The target was a bacterial adrenodoxin-like protein: MPKVTFQPSGKVVEVETDTSVLEAALENDIHLEHACGGFAACTTCHVLVEAGSENLSEIEEDEEDMLDTVEGGTLRSRLGCQARIQDDVIVTIPMTPY

The starting binder was a nanobody, numbered sequentially along its chain: QVQLQESGGGLVQAGGSLRLSCAASERDAKILLMGWFRQGPGKEREFAAAIIVKVGTTYYADSVKGRFTISRDNDKNTVYLQMNSLKPDDTAVYYCAALVRRYDYYRGRDVHETYWGQGTQVTVSS

The two are predicted to dock like this:
Amino acid sequence: MPKVTFQPSGKVVEVETDTSVLEAALENDIHLEHACGGFAACTTCHVLVEAGSENLSEIEEDEEDMLDTVEGGTLRSRLGCQARIQDDVIVTIPMTPY
Amino acid sequence: QVQLQESGGGLVQAGGSLRLSCAASERDAKILLMGWFRQGPGKEREFAAAIIVKVGTTYYADSVKGRFTISRDNDKNTVYLQMNSLKPDDTAVYYCAALVRRYDYYRGRDVHETYWGQGTQVTVSS
């Protein structure tokens, strides 16, 4: 089963493939903001991919459009609700949701 | 393709209850997440509630937490939104949403897409 490491807490969880980063957090009592409920309509579930970006689902148009609105977004940016885990990944939950 | 059909909207007095339904039909697609959004007069569409289909985990917007309950019929791809203690501010068009995984022949891979219902009006009077 894929392992997801959440920083800065350091918590590691095992999930089934195609689980979203948001779903992994919700199911394991890890706080990740999700004002749009996981349907790519906001940026509060924004995470930074530290390692394993190739192990996340491809960015779809809706996610890409939303990420374009993130001030200070980087090439490591994903929406946690849209990034689906295919293998091991390390992500950072920003201290301030965007 | 996925088609979503909402029902159950209507007029209710403040303090009352309504139950919305959303039936999903799909071919060659897997529904991963279902939920409800709402759009009040002059407002942006906002999230209300969602359920993770595989595991049944539910979560809610703060504005409805404790008053709304999302649930799912395991065998019918139907989700429900039980709305209790309704307030005039809950007046909105309520939209069902589904996030699905399907194979895209043009991209040669699975893709994830969101489908939306047509909406059902809920009106809460004083």
């Amino acid at each position: 089963m894929p392992k997801v490491t959440f920083q800065p807490s350091g918590k590691v969880v095992e999930v089934e493939t195609d689980t979203s980063v948001l779903e992994a957090a919700l199911e394991n009592d890890i706080h990740l903001e999700h004002a749009c409920g996981g349907f790519a309509a906001c940026t509060t579930c924004h995470v930074l991919v530290e390692a394993g970006s190739e192990n996340l689902s491809e960015i779809e148009e809706d996610e890409e459009d939303m990420l374009d609105t993130v001030e200070g977004g980087t090439l490591r940016s994903r929406l946690g609700c849209q990034a689906r885990i295919q293998d091991d990944v390390i992500v950072t939950i920003p201290m301030t949701p965007y | 393709q996925v088609q979503l059909q909402e029902s159950g909207g209507g007029l209710v007095q403040a303090g009352g209850s309504l139950r919305l339904s959303c039936a999903a039909s799909e071919r060659d697609a897997k529904i991963l997440l279902m939920g409800w959004f709402r759009q009040g007069p002059g407002k942006e569409r906002e999230f209300a509630a969602a359920i993770i289909v595989k595991v049944g985990t539910t979560y809610y917007a703060d504005s409805v937490k404790g008053r709304f309950t999302i649930s799912r019929d395991n065998d019918k791809n139907t989700v429900y939104l039980q709305m209790n203690s309704l307030k005039p501010d809950d007046t909105a068009v309520y939209y069902c949403a589904a996030l699905v995984r399907r194979y895209d022949y043009y991209r040669g891979r699975d893709v994830h897409e969101t489908y939306w219902g047509q909406g059902t009006q809920v009106t809460v009077s004083s």

All structures and binding effects described here were computed, and none is an experimental result.

The first trial tested H112R in the binder's CDR3, where H112 hydrogen-bonded to target D18, lay against R84 and bonded through its backbone to E60. The mutant was predicted to bind worse than the starting design. It had no reliable pose, but a longer, positively charged side chain may have been poorly suited to a place beside target R84.

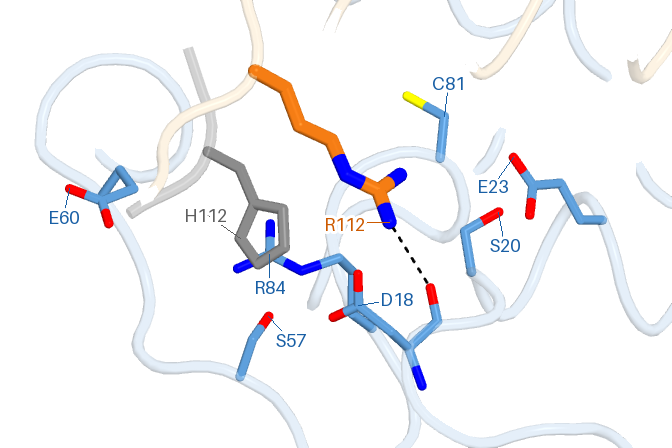
H112R with target D18, E60 and R84, showing the old side chain in gray, the new one in orange and target residues in blue. Here and below, any dashes link polar atoms that lie close in one sampled model; the text goes by what most predictions agree on, which may be fewer bonds.

V111H changed the neighboring CDR3 valine, which rested against target E60. Computed binding went down sharply. The complex could not be modelled with confidence; possibly the rigid, mostly neutral ring fitted badly while offering the glutamate little attraction.

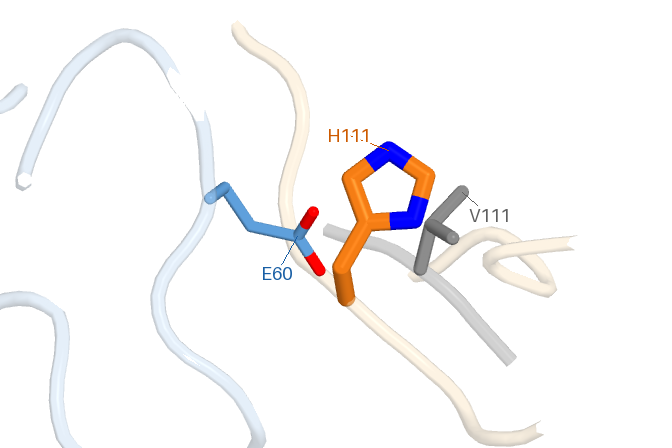
V111H laid onto the earlier design's pose, with target E60.

In CDR1, L33I altered a leucine that contacted target G38 and F39. This mutation was expected to hurt. Its pose was uncertain, but since both residues are hydrophobic, the likely cause was shape, with isoleucine branching closer to the backbone.

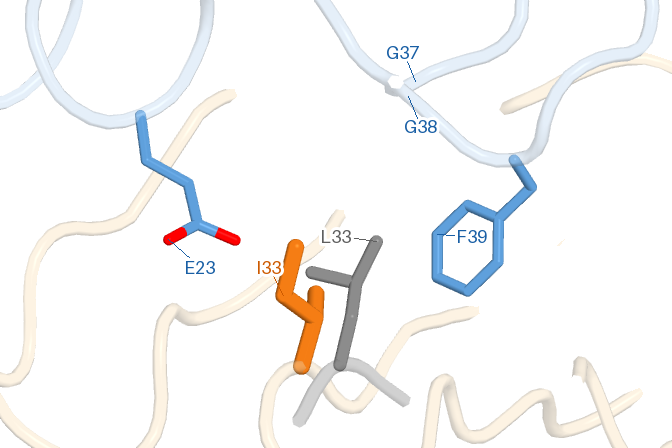
L33I with target G37, G38 and F39.

R109P replaced a CDR3 arginine that lay along target E58 and formed a salt bridge with E60. The variant scored far below the starting design, and no dependable pose emerged. Proline cannot form that salt bridge, and it may also have distorted the loop.

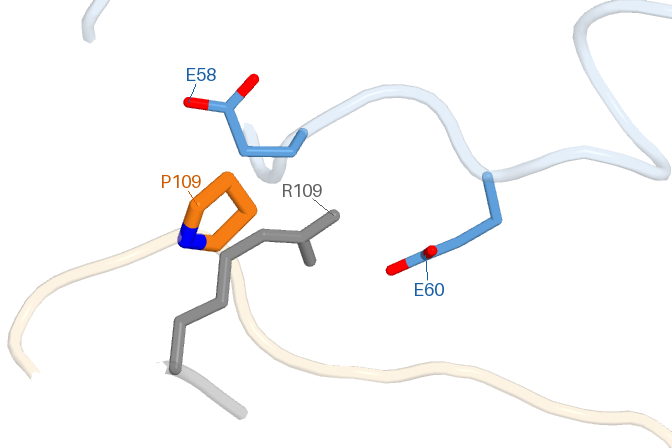
R109P laid onto the earlier design's pose, with target E58 and E60.

V111E returned to the binder valine touching target E60 and was computed to be unfavorable. Although the binding geometry remained unresolved, repulsion between adjacent glutamates was a plausible cause.

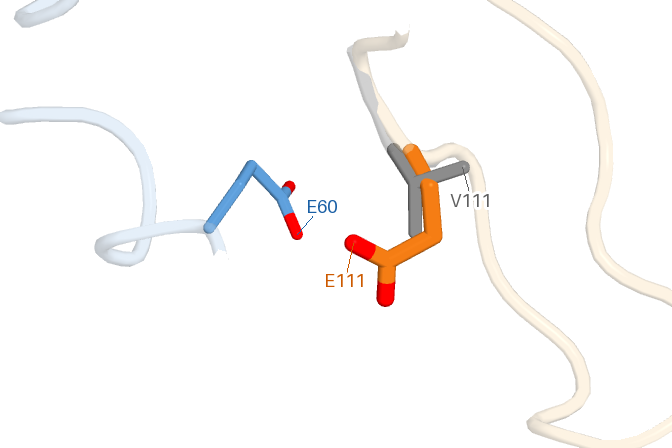
V111E laid onto the earlier design's pose, with target E60.

At the base of CDR3, A97R replaced an alanine in contact with target F39. Predicted binding fell. The variant could not be placed reliably, but a long, charged side chain probably suited the space beside the aromatic ring less well than a methyl group.

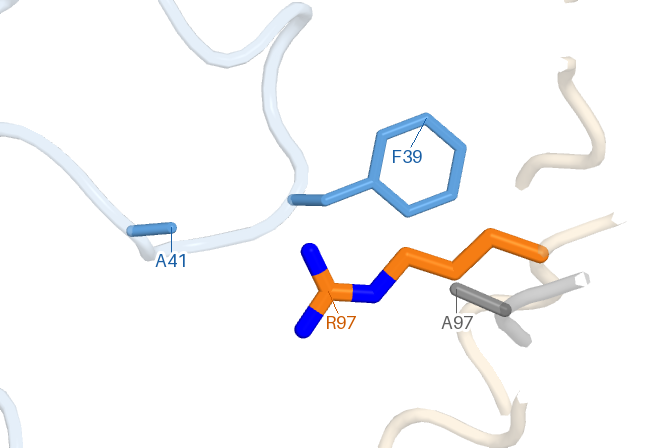
A97R with target F39 and A41.

Y59K changed a CDR2 tyrosine that contacted target L26, H34 and G37 and hydrogen-bonded to the G37 backbone. The mutant was predicted to bind much better and became the current lead. K59 formed a salt bridge with target E33 and ran along H34, A35 and G37. Binder L33 and A50 now reached target G37, binder F37 exchanged its contact with target C36 for one with A41, and binder L99 drew away from F39. The new charge pair, together with this resettling around the target loop, probably outweighed the lost hydrogen bond.

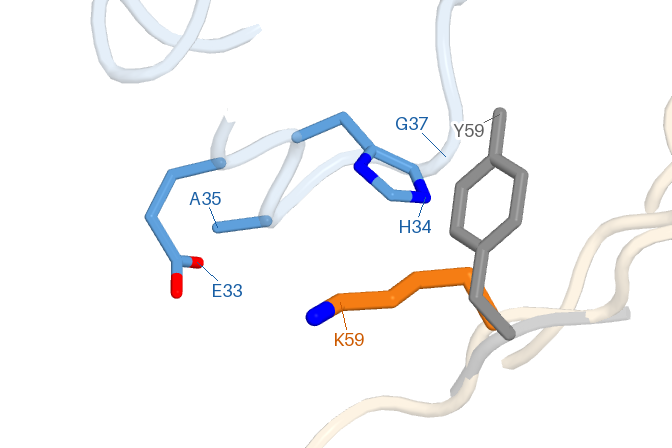
Y59K with target E33, H34, A35 and G37, the old binder laid onto the new pose.

On that background, L32Y replaced a CDR1 leucine lying against target R84. Computed binding went up, and the current lead became Y59K/L32Y. Y32 kept the R84 contact while also touching and hydrogen-bonding to target D18. Binder H112 moved from D18 and R84 toward E60 and Q82, bonding to the Q82 backbone, and binder L33 left G37. Tyrosine likely suited the site because its ring could lie against the arginine while its hydroxyl reached the aspartate.

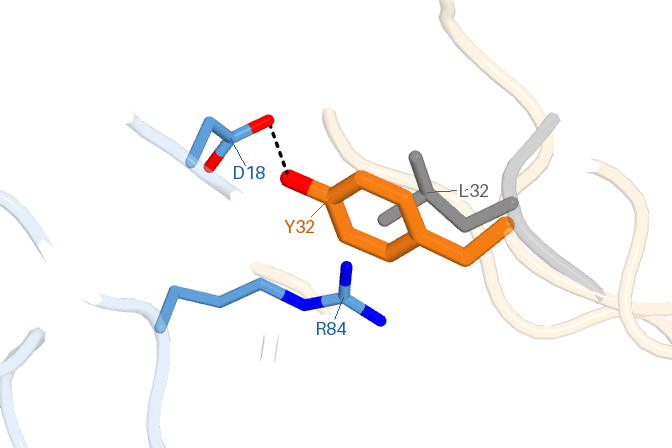
L32Y with target D18 and R84.

M34V shortened a CDR1 methionine that only grazed target F39. It scored well below the current lead. V34 was equally marginal to the interface, but binder K54 lost its salt bridge to target E16, and binder H112 shifted toward R84, giving up its E60 side-chain contact and its bond to the Q82 backbone. Position 34 usually faces the nanobody core, so the effect may have come from weaker support for the loops.

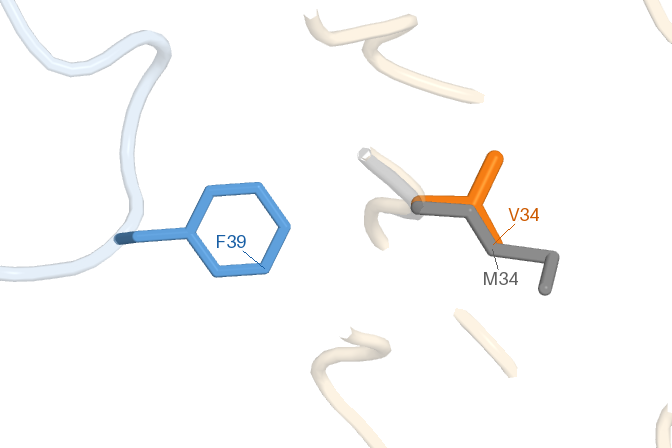
M34V with target F39.

A97W placed tryptophan at the CDR3 alanine next to target F39. The mutation was computed to be strongly unfavorable and left the pose in doubt. Taken with A97R, this suggested too little room for a large side chain, whether charged or aromatic.

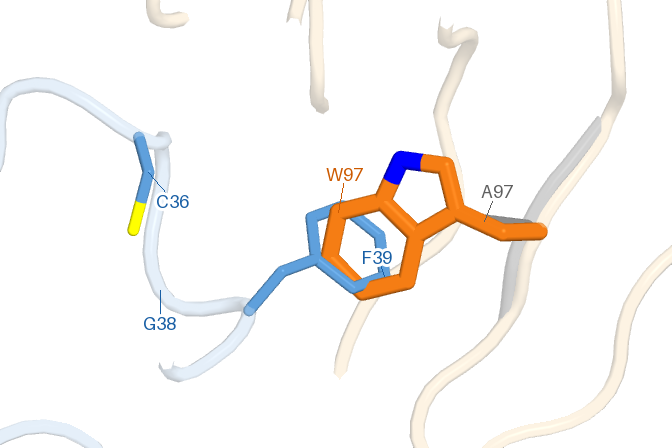
A97W laid onto the earlier design's pose, with target C36, G38 and F39.

V111R was another substitution of the CDR3 valine against target E60. It was expected to help, and Y59K/L32Y/V111R was carried forward as the current lead. R111 formed a salt bridge with E60, with no other contact changes. A flexible, positive side chain apparently complemented this glutamate in a way that histidine and glutamate, both tested on the starting design, had not.

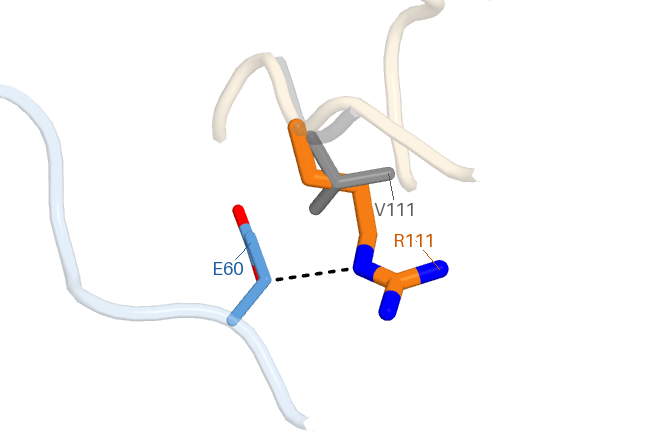
V111R with target E60.

G35L added a side chain to a glycine at the end of CDR1 that made only slight contact with target F39. Computed binding dropped steeply. No trustworthy pose was obtained, but leucine may have filled space needed by the F39 ring or crowded the binder itself.

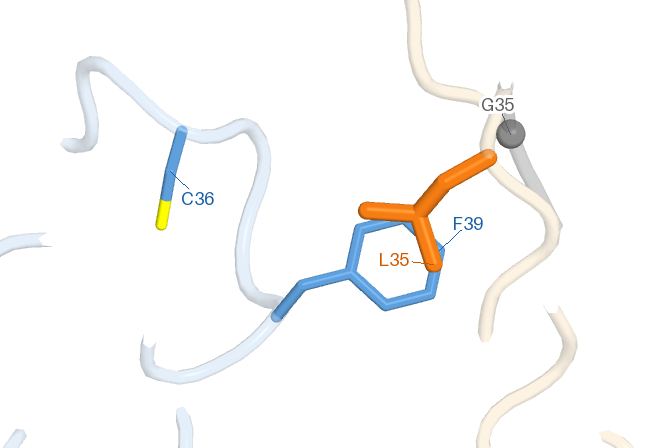
G35L laid onto the earlier design's pose, with target C36 and F39.

L33E introduced a charge at the CDR1 leucine against target G38 and F39. The variant was predicted to bind worse than the current lead. The binder's new glutamate kept both contacts, while binder L99 regained contact with F39 and binder R107 formed a salt bridge with target E61. The likely cost was a carboxylate pressed against a nonpolar patch. Together with L33I, this suggested that both the hydrophobicity and the shape of leucine mattered.

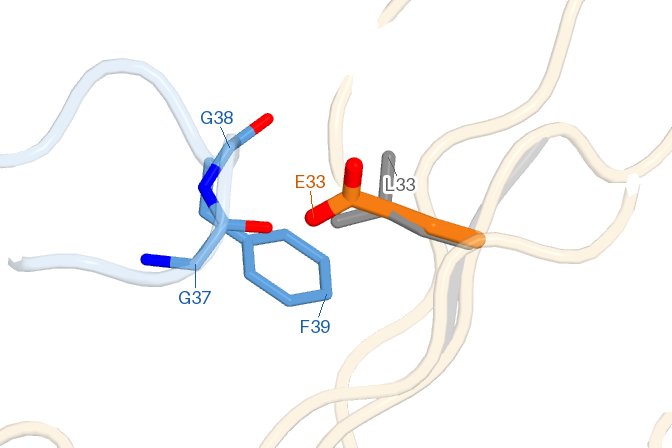
L33E with target G37, G38 and F39.

L99R changed a CDR3 leucine that lightly brushed target G38, F39, Q82 and R84. This mutation was expected to hurt substantially. R99 nevertheless lay against F39 and Q82, hydrogen-bonded to Q82 and formed a salt bridge with D62. Elsewhere, target D18 lost its salt bridge with binder K30 and its contacts with binder Y32. Those losses, perhaps with the cost of burying a charge, appeared to outweigh the new interactions.

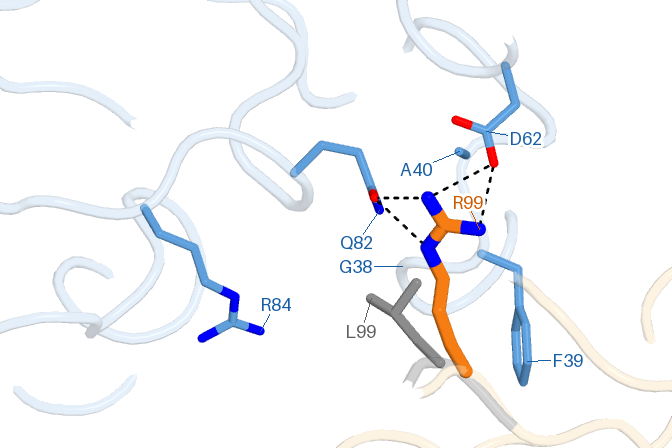
L99R with target F39, D62, Q82 and R84.

T114D replaced a CDR3 threonine resting on target F39. It scored far below the current lead, and its placement on the target was unreliable. Aspartate lacks threonine's methyl group and would bring a negative charge near both F39 and the acidic D62, which may explain the result.

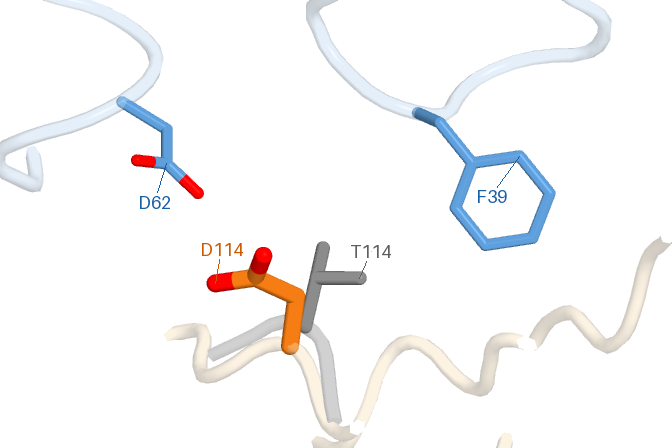
T114D laid onto the earlier design's pose, with target F39 and D62.

In R101P, the mutated residue was a CDR3 arginine that lay against target D18 and formed a salt bridge with it. Predicted binding went down markedly. P101 made no persistent contact with the target, and binder H112 lost its bond to the Q82 backbone. New contacts from binder I52 and V55 to target L22 and L26 evidently did not offset the missing charge pair and a possible change in loop shape.

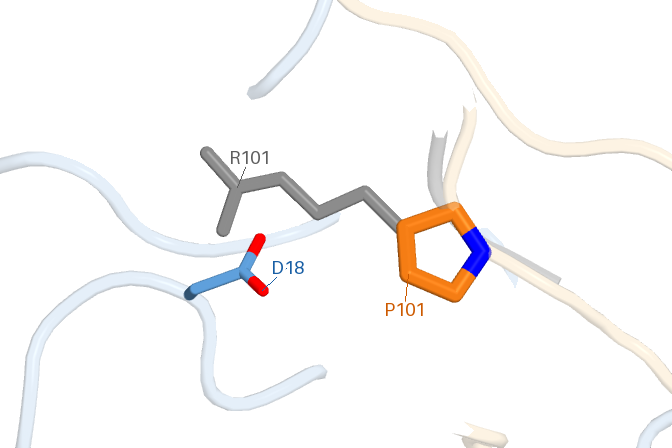
R101P with target D18.

Y32L restored the original CDR1 leucine in place of the tyrosine that touched target D18 and R84 and hydrogen-bonded to D18. The reversion was computed to be unfavorable. L32 retained only R84, the salt bridge from binder K30 to D18 and the bond from binder H112 to the Q82 backbone disappeared, and binder R101 came close to the like-charged R84. Tyrosine therefore seemed to organize neighboring contacts as well as supplying its own.

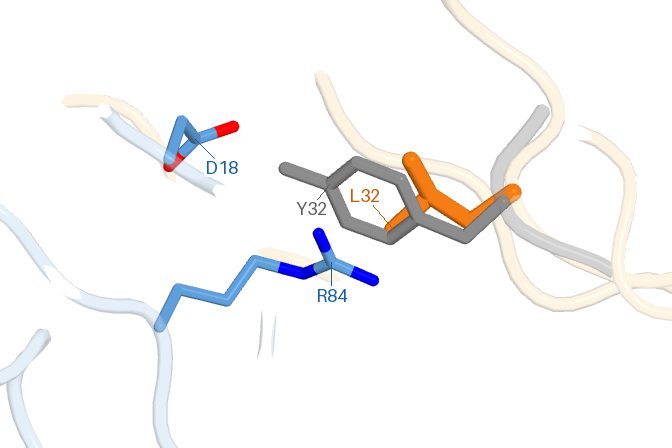
Y32L with target D18 and R84.

H112Y changed the CDR3 histidine, which by now contacted target E60 and Q82 and hydrogen-bonded to the Q82 backbone and side chain. The mutant was predicted to bind worse. Y112 kept a backbone bond to E60 but left Q82 for D18, S57 and R84, hydrogen-bonding to D18, while binder K30 lost its salt bridge to that aspartate. As with arginine, the larger side chain probably fitted this position less well than histidine.

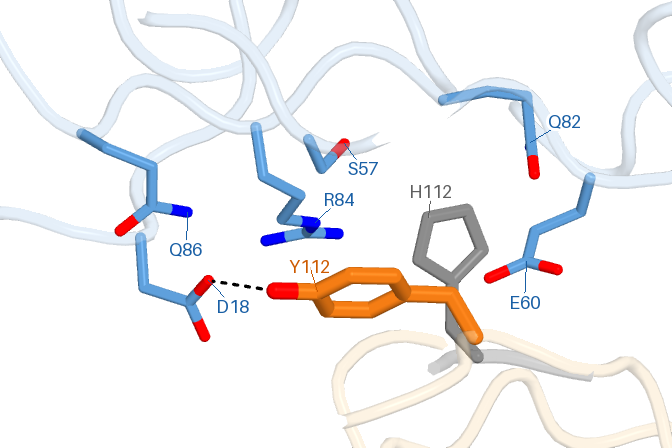
H112Y with target D18, S57, E60, Q82 and R84.

The best design overall was L32Y/Y59K/V111R, which had a confidently modelled interface and was predicted to bind much better than the starting nanobody: QVQLQESGGGLVQAGGSLRLSCAASERDAKIYLMGWFRQGPGKEREFAAAIIVKVGTTKYADSVKGRFTISRDNDKNTVYLQMNSLKPDDTAVYYCAALVRRYDYYRGRDRHETYWGQGTQVTVSS

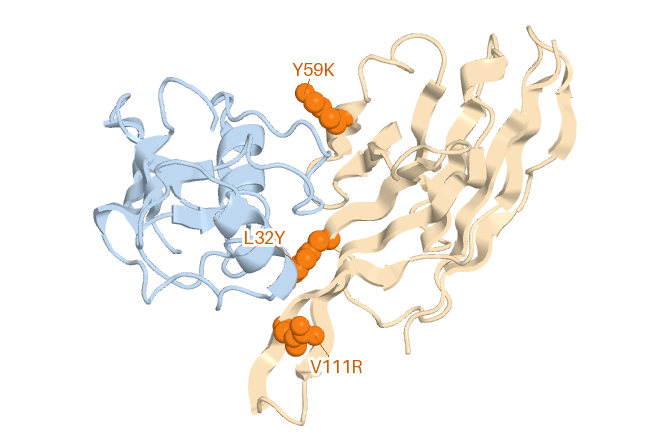
The final complex, with the target in pale blue, the binder in pale orange and side chains that differ from the start as orange spheres.

For this target, the predictions favored a close, uncharged fit around G37, G38 and F39, surrounded by positive side chains paired with acidic residues. The nonpolar part was carried by binder L33, F37, F47, A50, A97 and T114. Leucine was preferred at binder positions 33 and 99, methionine at 34, and small residues at 35 and 97. Around this center, binder K59 paired with target E33, R109 and R111 with E60, and K30 and R101 with D18; binder K54, which was never varied, paired with E16 and E27. Target D18 and R84 were best served by tyrosine at binder position 32, and target Q82 by histidine at 112.

The predictions argued against added bulk or charge beside target F39, a binder glutamate facing E60, and proline in place of the salt-bridging CDR3 arginines. A new salt bridge was not sufficient in itself: added positive charge was favored where it reached an acidic partner and left the interactions around target D18 intact.